# Side-chain changes in a minibinder against lumazine synthase

The target was 6,7-dimethyl-8-ribityllumazine synthase from *Laribacter hongkongensis*.

Target sequence: MNPDIVNLESNLNGEGLRIGVVMARFNLPVCEGLRDACLDELLALGVEPTDITFVTVPGALEIPLALQAMAQNEDDSYDALVALGAVIRGETYHFELVSNEAGAALTRVGLDFDIPVANGVLTCDTDEQAEARMAEKGRDCARCAVEMANLQKAFYD

Starting binder: MDELERKFRMSGFKGHVRLYKKYVARGNSPENIELAANAKSEYERAAKKLGLSEEEIQAYINA

Predicted structure:
Amino acid sequence: MNPDIVNLESNLNGEGLRIGVVMARFNLPVCEGLRDACLDELLALGVEPTDITFVTVPGALEIPLALQAMAQNEDDSYDALVALGAVIRGETYHFELVSNEAGAALTRVGLDFDIPVANGVLTCDTDEQAEARMAEKGRDCARCAVEMANLQKAFYD
Amino acid sequence: MDELERKFRMSGFKGHVRLYKKYVARGNSPENIELAANAKSEYERAAKKLGLSEEEIQAYINA
Repeated sequence: MNPDIVNLESNLNGEGLRIGVVMARFNLPVCEGLRDACLDELLALGVEPTDITFVTVPGALEIPLALQAMAQNEDDSYDALVALGAVIRGETYHFELVSNEAGAALTRVGLDFDIPVANGVLTCDTDEQAEARMAEKGRDCARCAVEMANLQKAFYD
Repeated sequence: MDELERKFRMSGFKGHVRLYKKYVARGNSPENIELAANAKSEYERAAKKLGLSEEEIQAYINA
């Protein structure tokens, strides 16, 4: 890399960060796998347990509104938000509708409220694929939330 | 480790033990072997953080 380029390295230090997490209850075993891995990784990155707020909602389509409420909460300020959910392909077009609408709404919350939103809504064709991916996806979301929170702080501080 | 944190780690451990047993029982297809190996890797990660002994892990597998 050209030595004159300013290169901001990724920052995975979670100390001092406040993280909001919303988990859907639909496909609960997969969502619990996402949750367990995500929370464990947040703690491993140095986020204090008391700085994690955890909320559940019925399904993936309910996650964006809950995150929006967290982003607007005057009594508590989050550095990043995490969405955890699972959408498994069915025999109808319902899979694409839920997946696309949830993803679009999560992106909108992040941009509208200027807060990182890690998208942990796992979309898979089968239960087996979801079960195989849920732990890694949960850990990736934790790392994404911490890295993006720190990136945002680097520009706003 | 607080009580809630331990609860999530134990849940993850038990869940991956169940998946391991499920995929072993399905047989030796390349897909099932890989799924079982992934589940085992995950329950071993969780067991290490929980401080479970090899004997305790085996008891959950045998249950």

All structures and binding effects described here were computed, and none was tested at the bench.

## The binder's N-terminal region

The first step, Asp2Asn, was predicted to weaken binding relative to the starting design, which served as the baseline. Binder Asp2 sat in the loop before helix 1 and only grazed target Pro49. Asparagine kept the size and removed the charge, but the variant could not be placed reliably on the target. So faint a contact did not explain the loss.

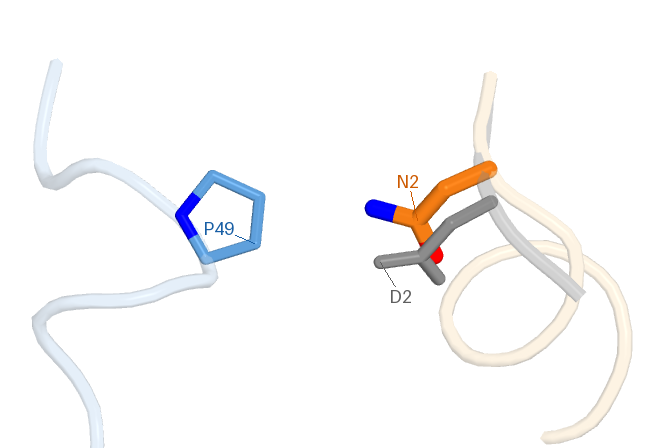
Asp2Asn near target Pro49, overlaid on the baseline pose, with the old side chain in gray, the new one in orange and target residues in blue. Each close-up shows one of several predicted models, with close polar atoms joined by dashes; the text counts only contacts that most of the models share.

Phe8Arg and Glu42Leu together made a poorer predicted binder. Phe8 on helix 1 had rested against target Arg35 and Leu39, while Glu42 on helix 2 had touched target Ala135 and formed a salt bridge with Arg139. No dependable pose emerged. Placing a positive charge beside target Arg35 and removing the partner of Arg139 could both have hurt, but this step did not separate them.

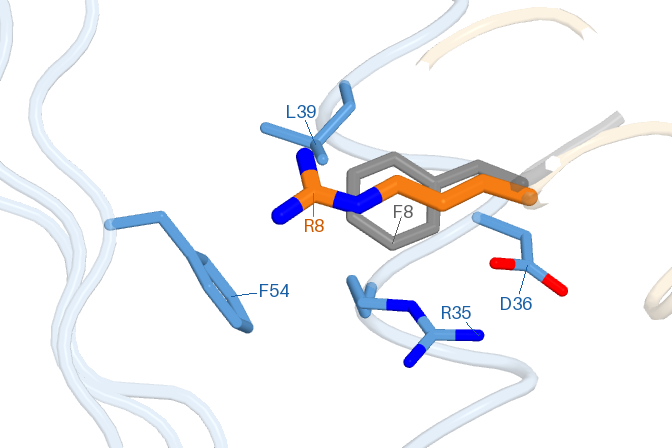
Phe8Arg overlaid on the baseline pose, with target Arg35, Asp36, Leu39 and Phe54.

Glu5Asp, in helix 1, was predicted to destabilize the complex. The glutamate had lain against target Leu43, and the variant's placement was uncertain. Aspartate carries the same charge with one less methylene, so it probably offered less nonpolar surface to the leucine. It is also a weaker helix former.

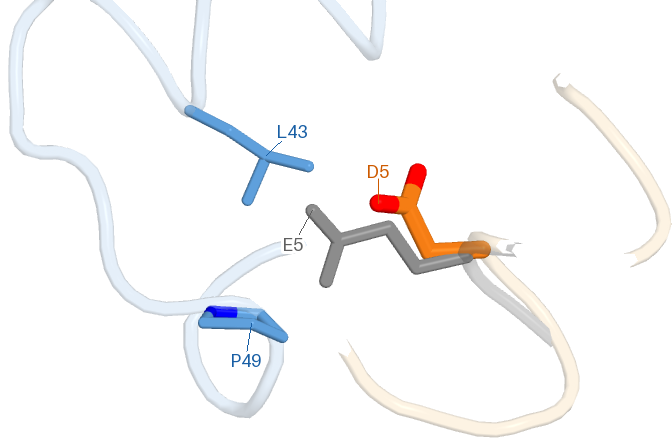
Glu5Asp overlaid on the baseline pose, with target Leu43 and Pro49.

## Charged and polar contacts along both helices

Arg26Lys gave a far poorer predicted binder. Arg26 on helix 1 had formed a salt bridge with target Glu128, and with lysine no convincing complex was found. Since the positive charge remained, the site may have depended on arginine's longer reach or on its flat guanidinium group, which pairs well with a carboxylate.

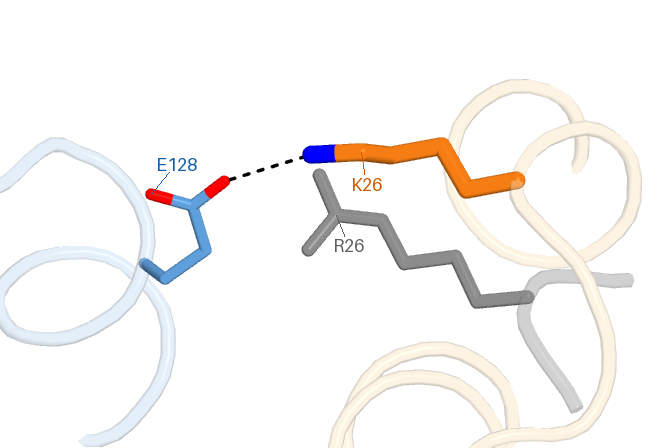
Arg26Lys beside target Glu128.

Arg9Phe was predicted to weaken binding sharply. Arg9, also on helix 1, had lain along target Asp40 and made a salt bridge to it. The variant had no trustworthy pose. A phenyl ring can supply neither a positive charge nor a conventional hydrogen bond, which likely made it a poor neighbor for this acid.

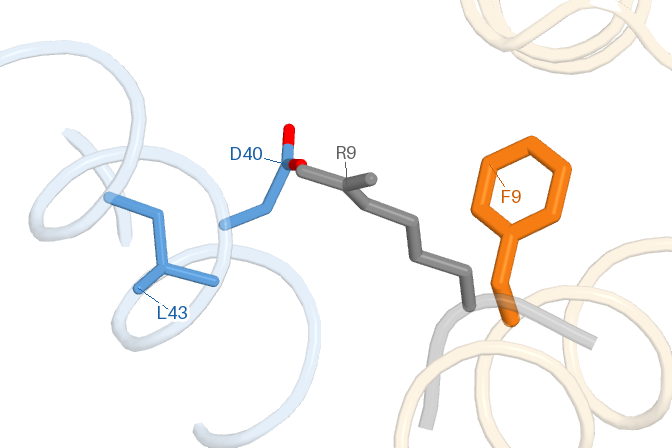
Arg9Phe overlaid on the baseline pose, with target Asp40 and Leu43.

On helix 2, Asn38Met was predicted to destabilize the complex. The asparagine had hydrogen-bonded to the backbone of target Ala132, and the binding mode became unclear without it. Methionine lacks the amide needed to reproduce that bond, so the change plausibly removed a contact that helped position the helix.

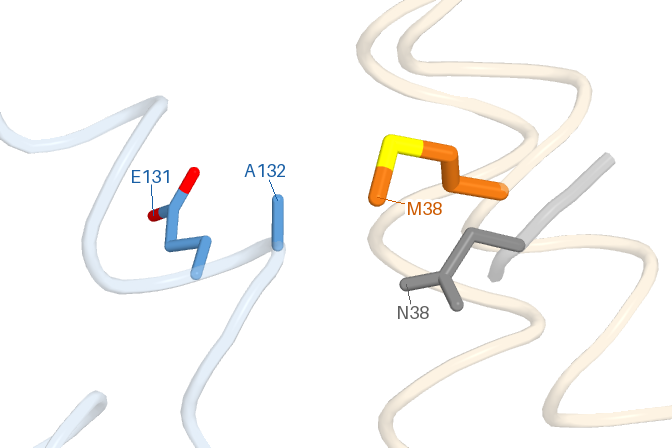
Asn38Met beside target Glu131 and Ala132.

Combining Ser11Phe with Glu42Tyr produced a much poorer predicted binder. Ser11 on helix 1 had only brushed target Arg35 and Asp36, whereas Glu42 had paired with target Arg139. The variant could not be positioned with confidence. The rings may have crowded these polar sites, and tyrosine could not keep the salt bridge, though neither change was tested alone.

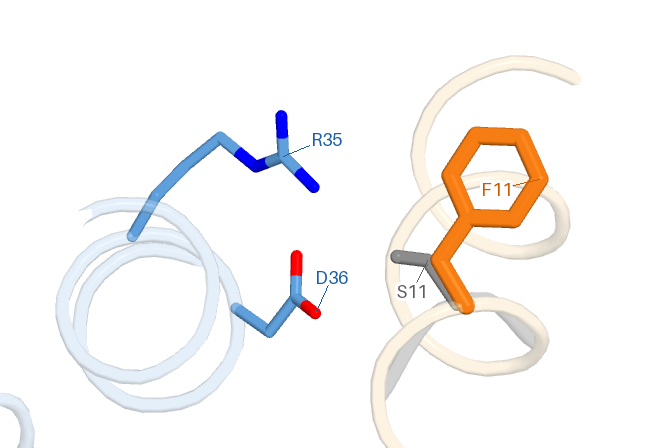
Ser11Phe overlaid on the baseline pose, with target Arg35 and Asp36.

Arg45Val was predicted to destabilize the complex severely. Arg45 on helix 2 had pressed against target Arg139, bringing like charges together, yet removing that apparent repulsion left no reliable pose. Arginines can stack on each other, particularly with an acid such as binder Glu42 nearby. The short, beta-branched valine may have lost that packing while also suiting the helix less well.

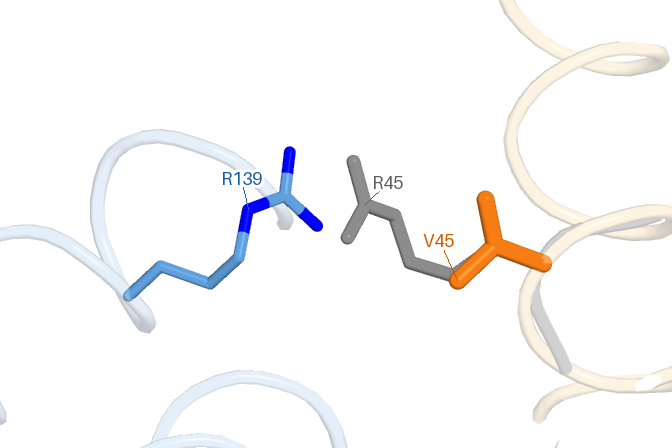
Arg45Val overlaid on the baseline pose, with target Arg139.

With Asp2Gly and Leu19Met, binding was predicted to weaken greatly, so the starting design remained the baseline. Asp2 had made only glancing contact with target Pro49, while Leu19 on helix 1 had leaned on target Glu131. The new contacts could not be established. Both replacements add flexibility, which may have raised the cost of settling against the target.

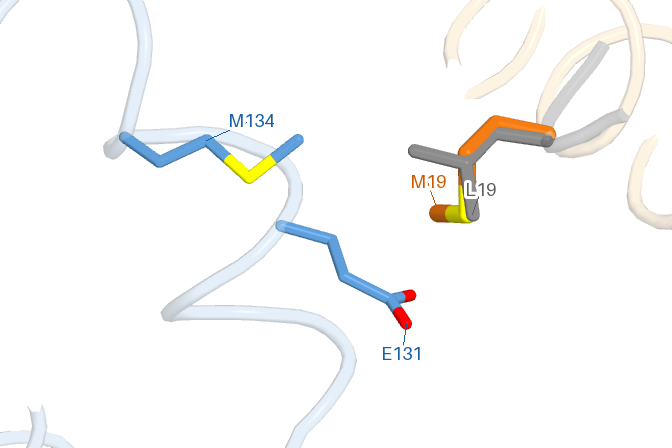
Leu19Met overlaid on the baseline pose, with target Glu131 and Met134.

## Helix 1 opposite target Asp36 to Leu43

Glu5Gln was predicted to strengthen binding greatly, and it became the new baseline. Gln5 kept the contact with target Leu43 and added hydrogen bonding to the side chain and backbone of target Asp40. The likely reason was that an amide of nearly the same shape replaced a negative charge near an acid, easing repulsion and supplying a hydrogen-bond donor. The earlier aspartate had offered neither benefit.

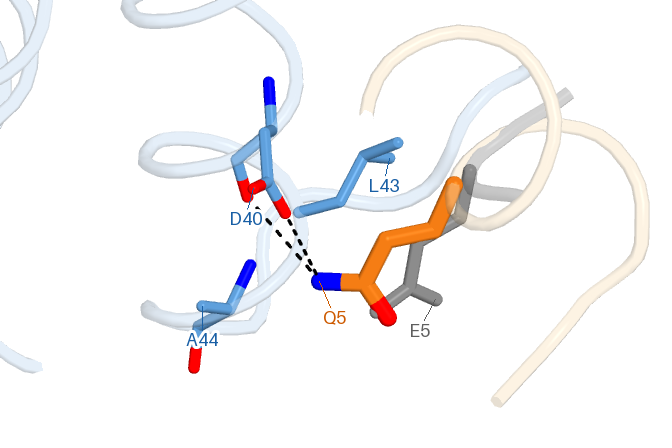
Glu5Gln with target Asp40, Leu43 and Ala44, the old binder overlaid on the new pose.

Against this baseline, Phe8Leu with Arg45Ala was a far poorer predicted binder. Phe8 had been lying against target Asp36 and Leu39, and Arg45 against target Arg139. No credible arrangement was found for the variant. Both side chains became smaller, so lost packing on either helix was a reasonable explanation.

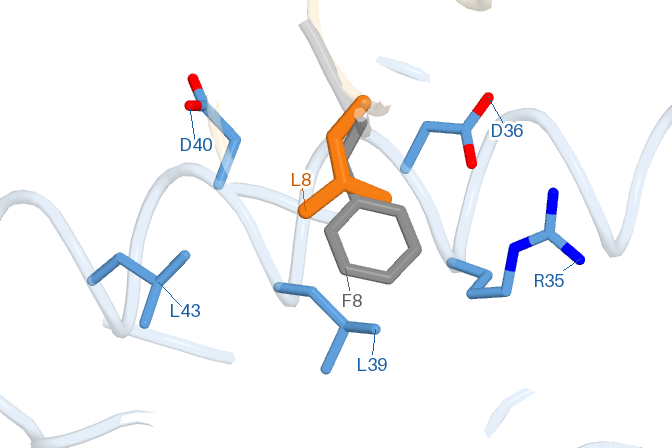
Phe8Leu among target Arg35, Asp36, Leu39, Asp40 and Leu43.

## Helix 1 opposite target Glu131 and Met134

Gly15Thr was predicted to stabilize the complex and was carried forward alongside Gln5. Gly15 had made no consistent contact, whereas threonine just reached target Met134. That light touch seemed too little to explain the whole gain. Replacing a flexible glycine within the helix may also have helped the binder hold its shape.

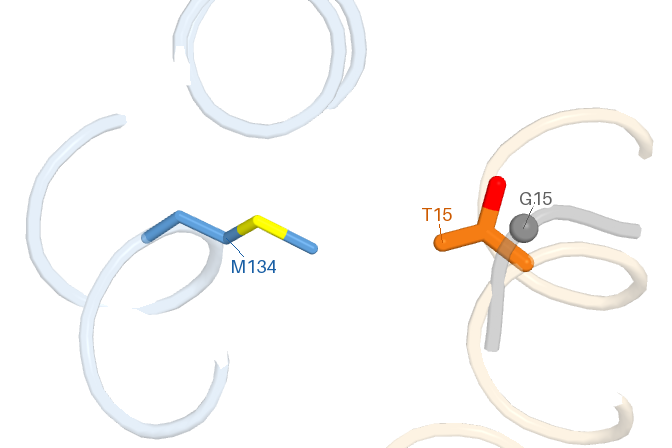
Gly15Thr beside target Met134.

The next step, Leu19Asn with Lys22Asn, was predicted to weaken binding substantially. Both original residues had engaged target Glu131, leucine through packing and lysine through a salt bridge. The variant's position was unresolved. Short, neutral asparagines probably could not replace those interactions, and they may have loosened the helix as well.

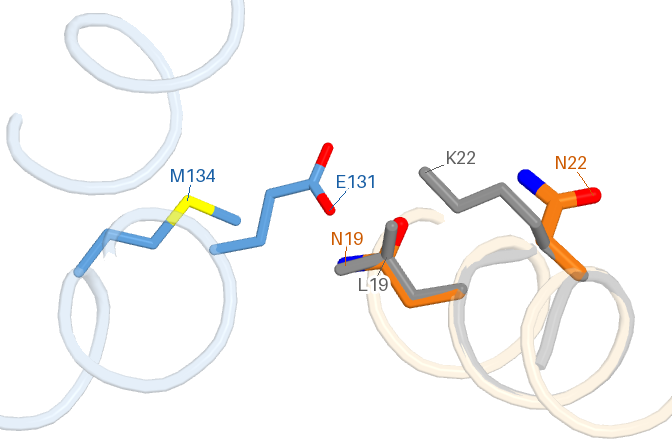
Leu19Asn and Lys22Asn overlaid on the baseline pose, with target Glu131 and Met134.

## The edge near target Pro49

Leu4Ala and Lys7Tyr, both in helix 1, made a better predicted binder, and both joined the baseline. Leu4 had touched target Leu43 and the loop residue Pro49, while Ala4 retained only Pro49. Position 7 had no persistent target contact before or after. The contacts therefore did not explain the gain, and neither change could be credited alone.

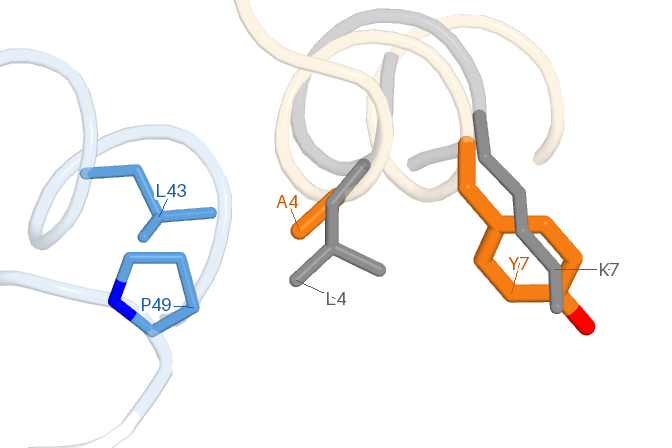
Leu4Ala and Lys7Tyr, with target Leu43 and Pro49.

Ala4Trp was predicted to destabilize the complex and was dropped. Tryptophan still met target Pro49, but distant contacts shifted. Binder Arg26 and Leu35 lost target Glu128, and binder Asn38 lost its bond to the target's Ala132 backbone. In exchange, binder Tyr23 hydrogen-bonded to the Glu128 backbone, binder Glu31 paired with target Arg133, and binder Asn32 touched Ala132. The bulky ring may have nudged the whole binder into a less favorable position.

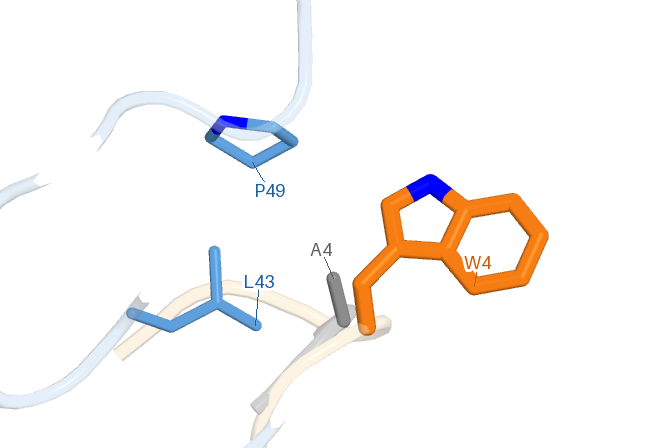
Ala4Trp beside target Leu43 and Pro49.

Binding was predicted to weaken with Ala4Leu and Gln5Lys. The restored leucine reached target Leu43 as well as Pro49. Lys5 still lay against Leu43 but lost glutamine's hydrogen bonds to target Asp40 and formed no salt bridge in their place. That loss was a plausible cause, although reversing the earlier change at position 4 could also have contributed.

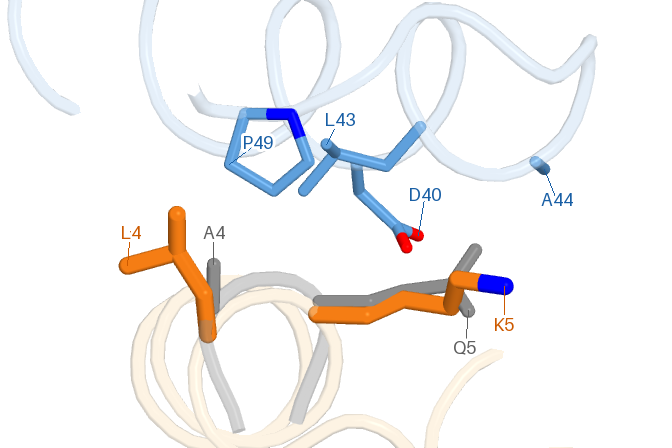
Gln5Lys and Ala4Leu, with target Asp40, Leu43, Ala44 and Pro49.

## The acidic partners of helix 1

Leu19Met with Tyr23Met was predicted to destabilize the complex strongly. Leu19 had rested on target Glu131, while Tyr23 had hydrogen-bonded to that acid and lain against target Glu128. No well-defined pose remained. Losing tyrosine's ring and hydroxyl offered one explanation, but Leu19Met had also appeared in an earlier large loss and could not be ruled out.

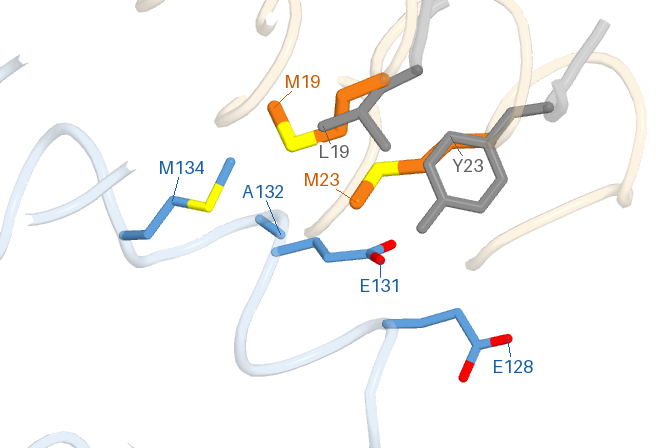
Tyr23Met and Leu19Met, with target Glu128, Glu131, Ala132 and Met134.

Arg9Asn left predicted binding about the same, and the baseline kept arginine. A hydrogen bond from Asn9 replaced the packing and salt bridge with target Asp40. Binder Lys49 gained a salt bridge to that acid and binder Phe8 reached target Leu43, while Gln5 lost its bond to the Asp40 backbone. Read alongside Arg9Phe, this suggested that position 9 needed a polar partner for Asp40, though not necessarily a charged one.

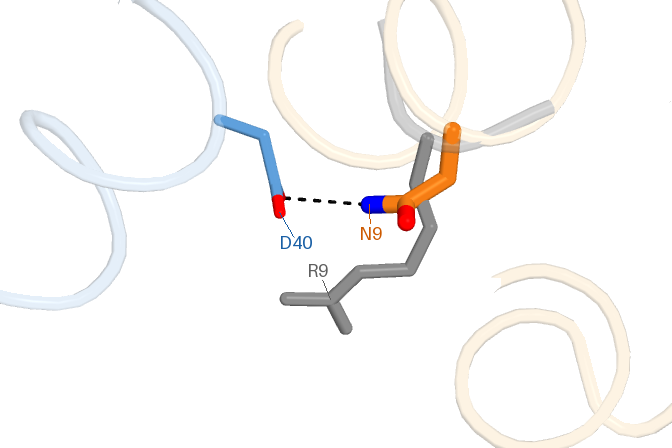
Arg9Asn beside target Asp40.

## The whole interface

The best design carried Leu4Ala, Glu5Gln, Lys7Tyr and Gly15Thr. It was a far better predicted binder than the start, with a confidently modeled interface.

Final binder: MDEAQRYFRMSGFKTHVRLYKKYVARGNSPENIELAANAKSEYERAAKKLGLSEEEIQAYINA

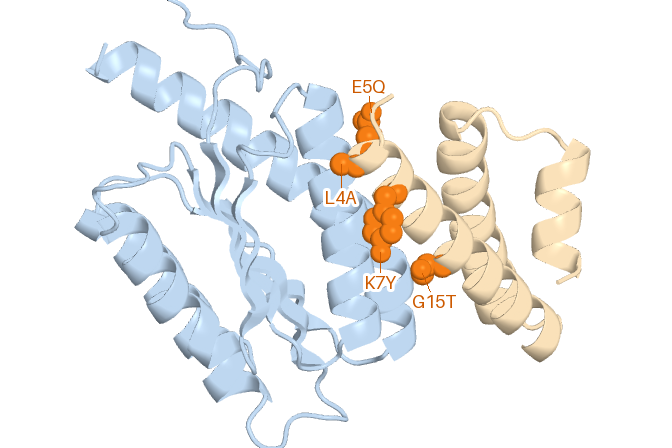
The final complex, with the target in pale blue, the binder in pale orange and the side chains that differ from the start as orange spheres.

Against the target helix bearing Asp36, Leu39, Asp40 and Leu43, the predictions favored hydrogen-bond donors combined with nonpolar packing. Binder Gln5 was the clearest case, serving both Asp40 and Leu43. Position 9 accepted arginine or asparagine opposite Asp40. In the best design, binder Phe8 covered Asp36 and Leu39 and the small Ser11 hydrogen-bonded to Asp36, although those binder positions were only varied in paired changes.

Against the target stretch from Glu128 to Arg139, the predictions favored arginine at binder position 26 for Glu128, asparagine at 38 for the Ala132 backbone, arginine at 45 alongside Arg139, and threonine over glycine at 15 near Met134. Paired changes gave less direct support for keeping binder Leu19, Lys22 and Tyr23 around target Glu131, an acid at 42 opposite target Arg139, and Ala4 together with Tyr7 at the other end of the interface.

The predictions disfavored an acid at binder position 5, tryptophan at 4, and nonpolar replacements for the polar contacts at 9 and 38. They also argued against assuming that lysine can stand in for arginine, or that a contact between like charges is safe to remove.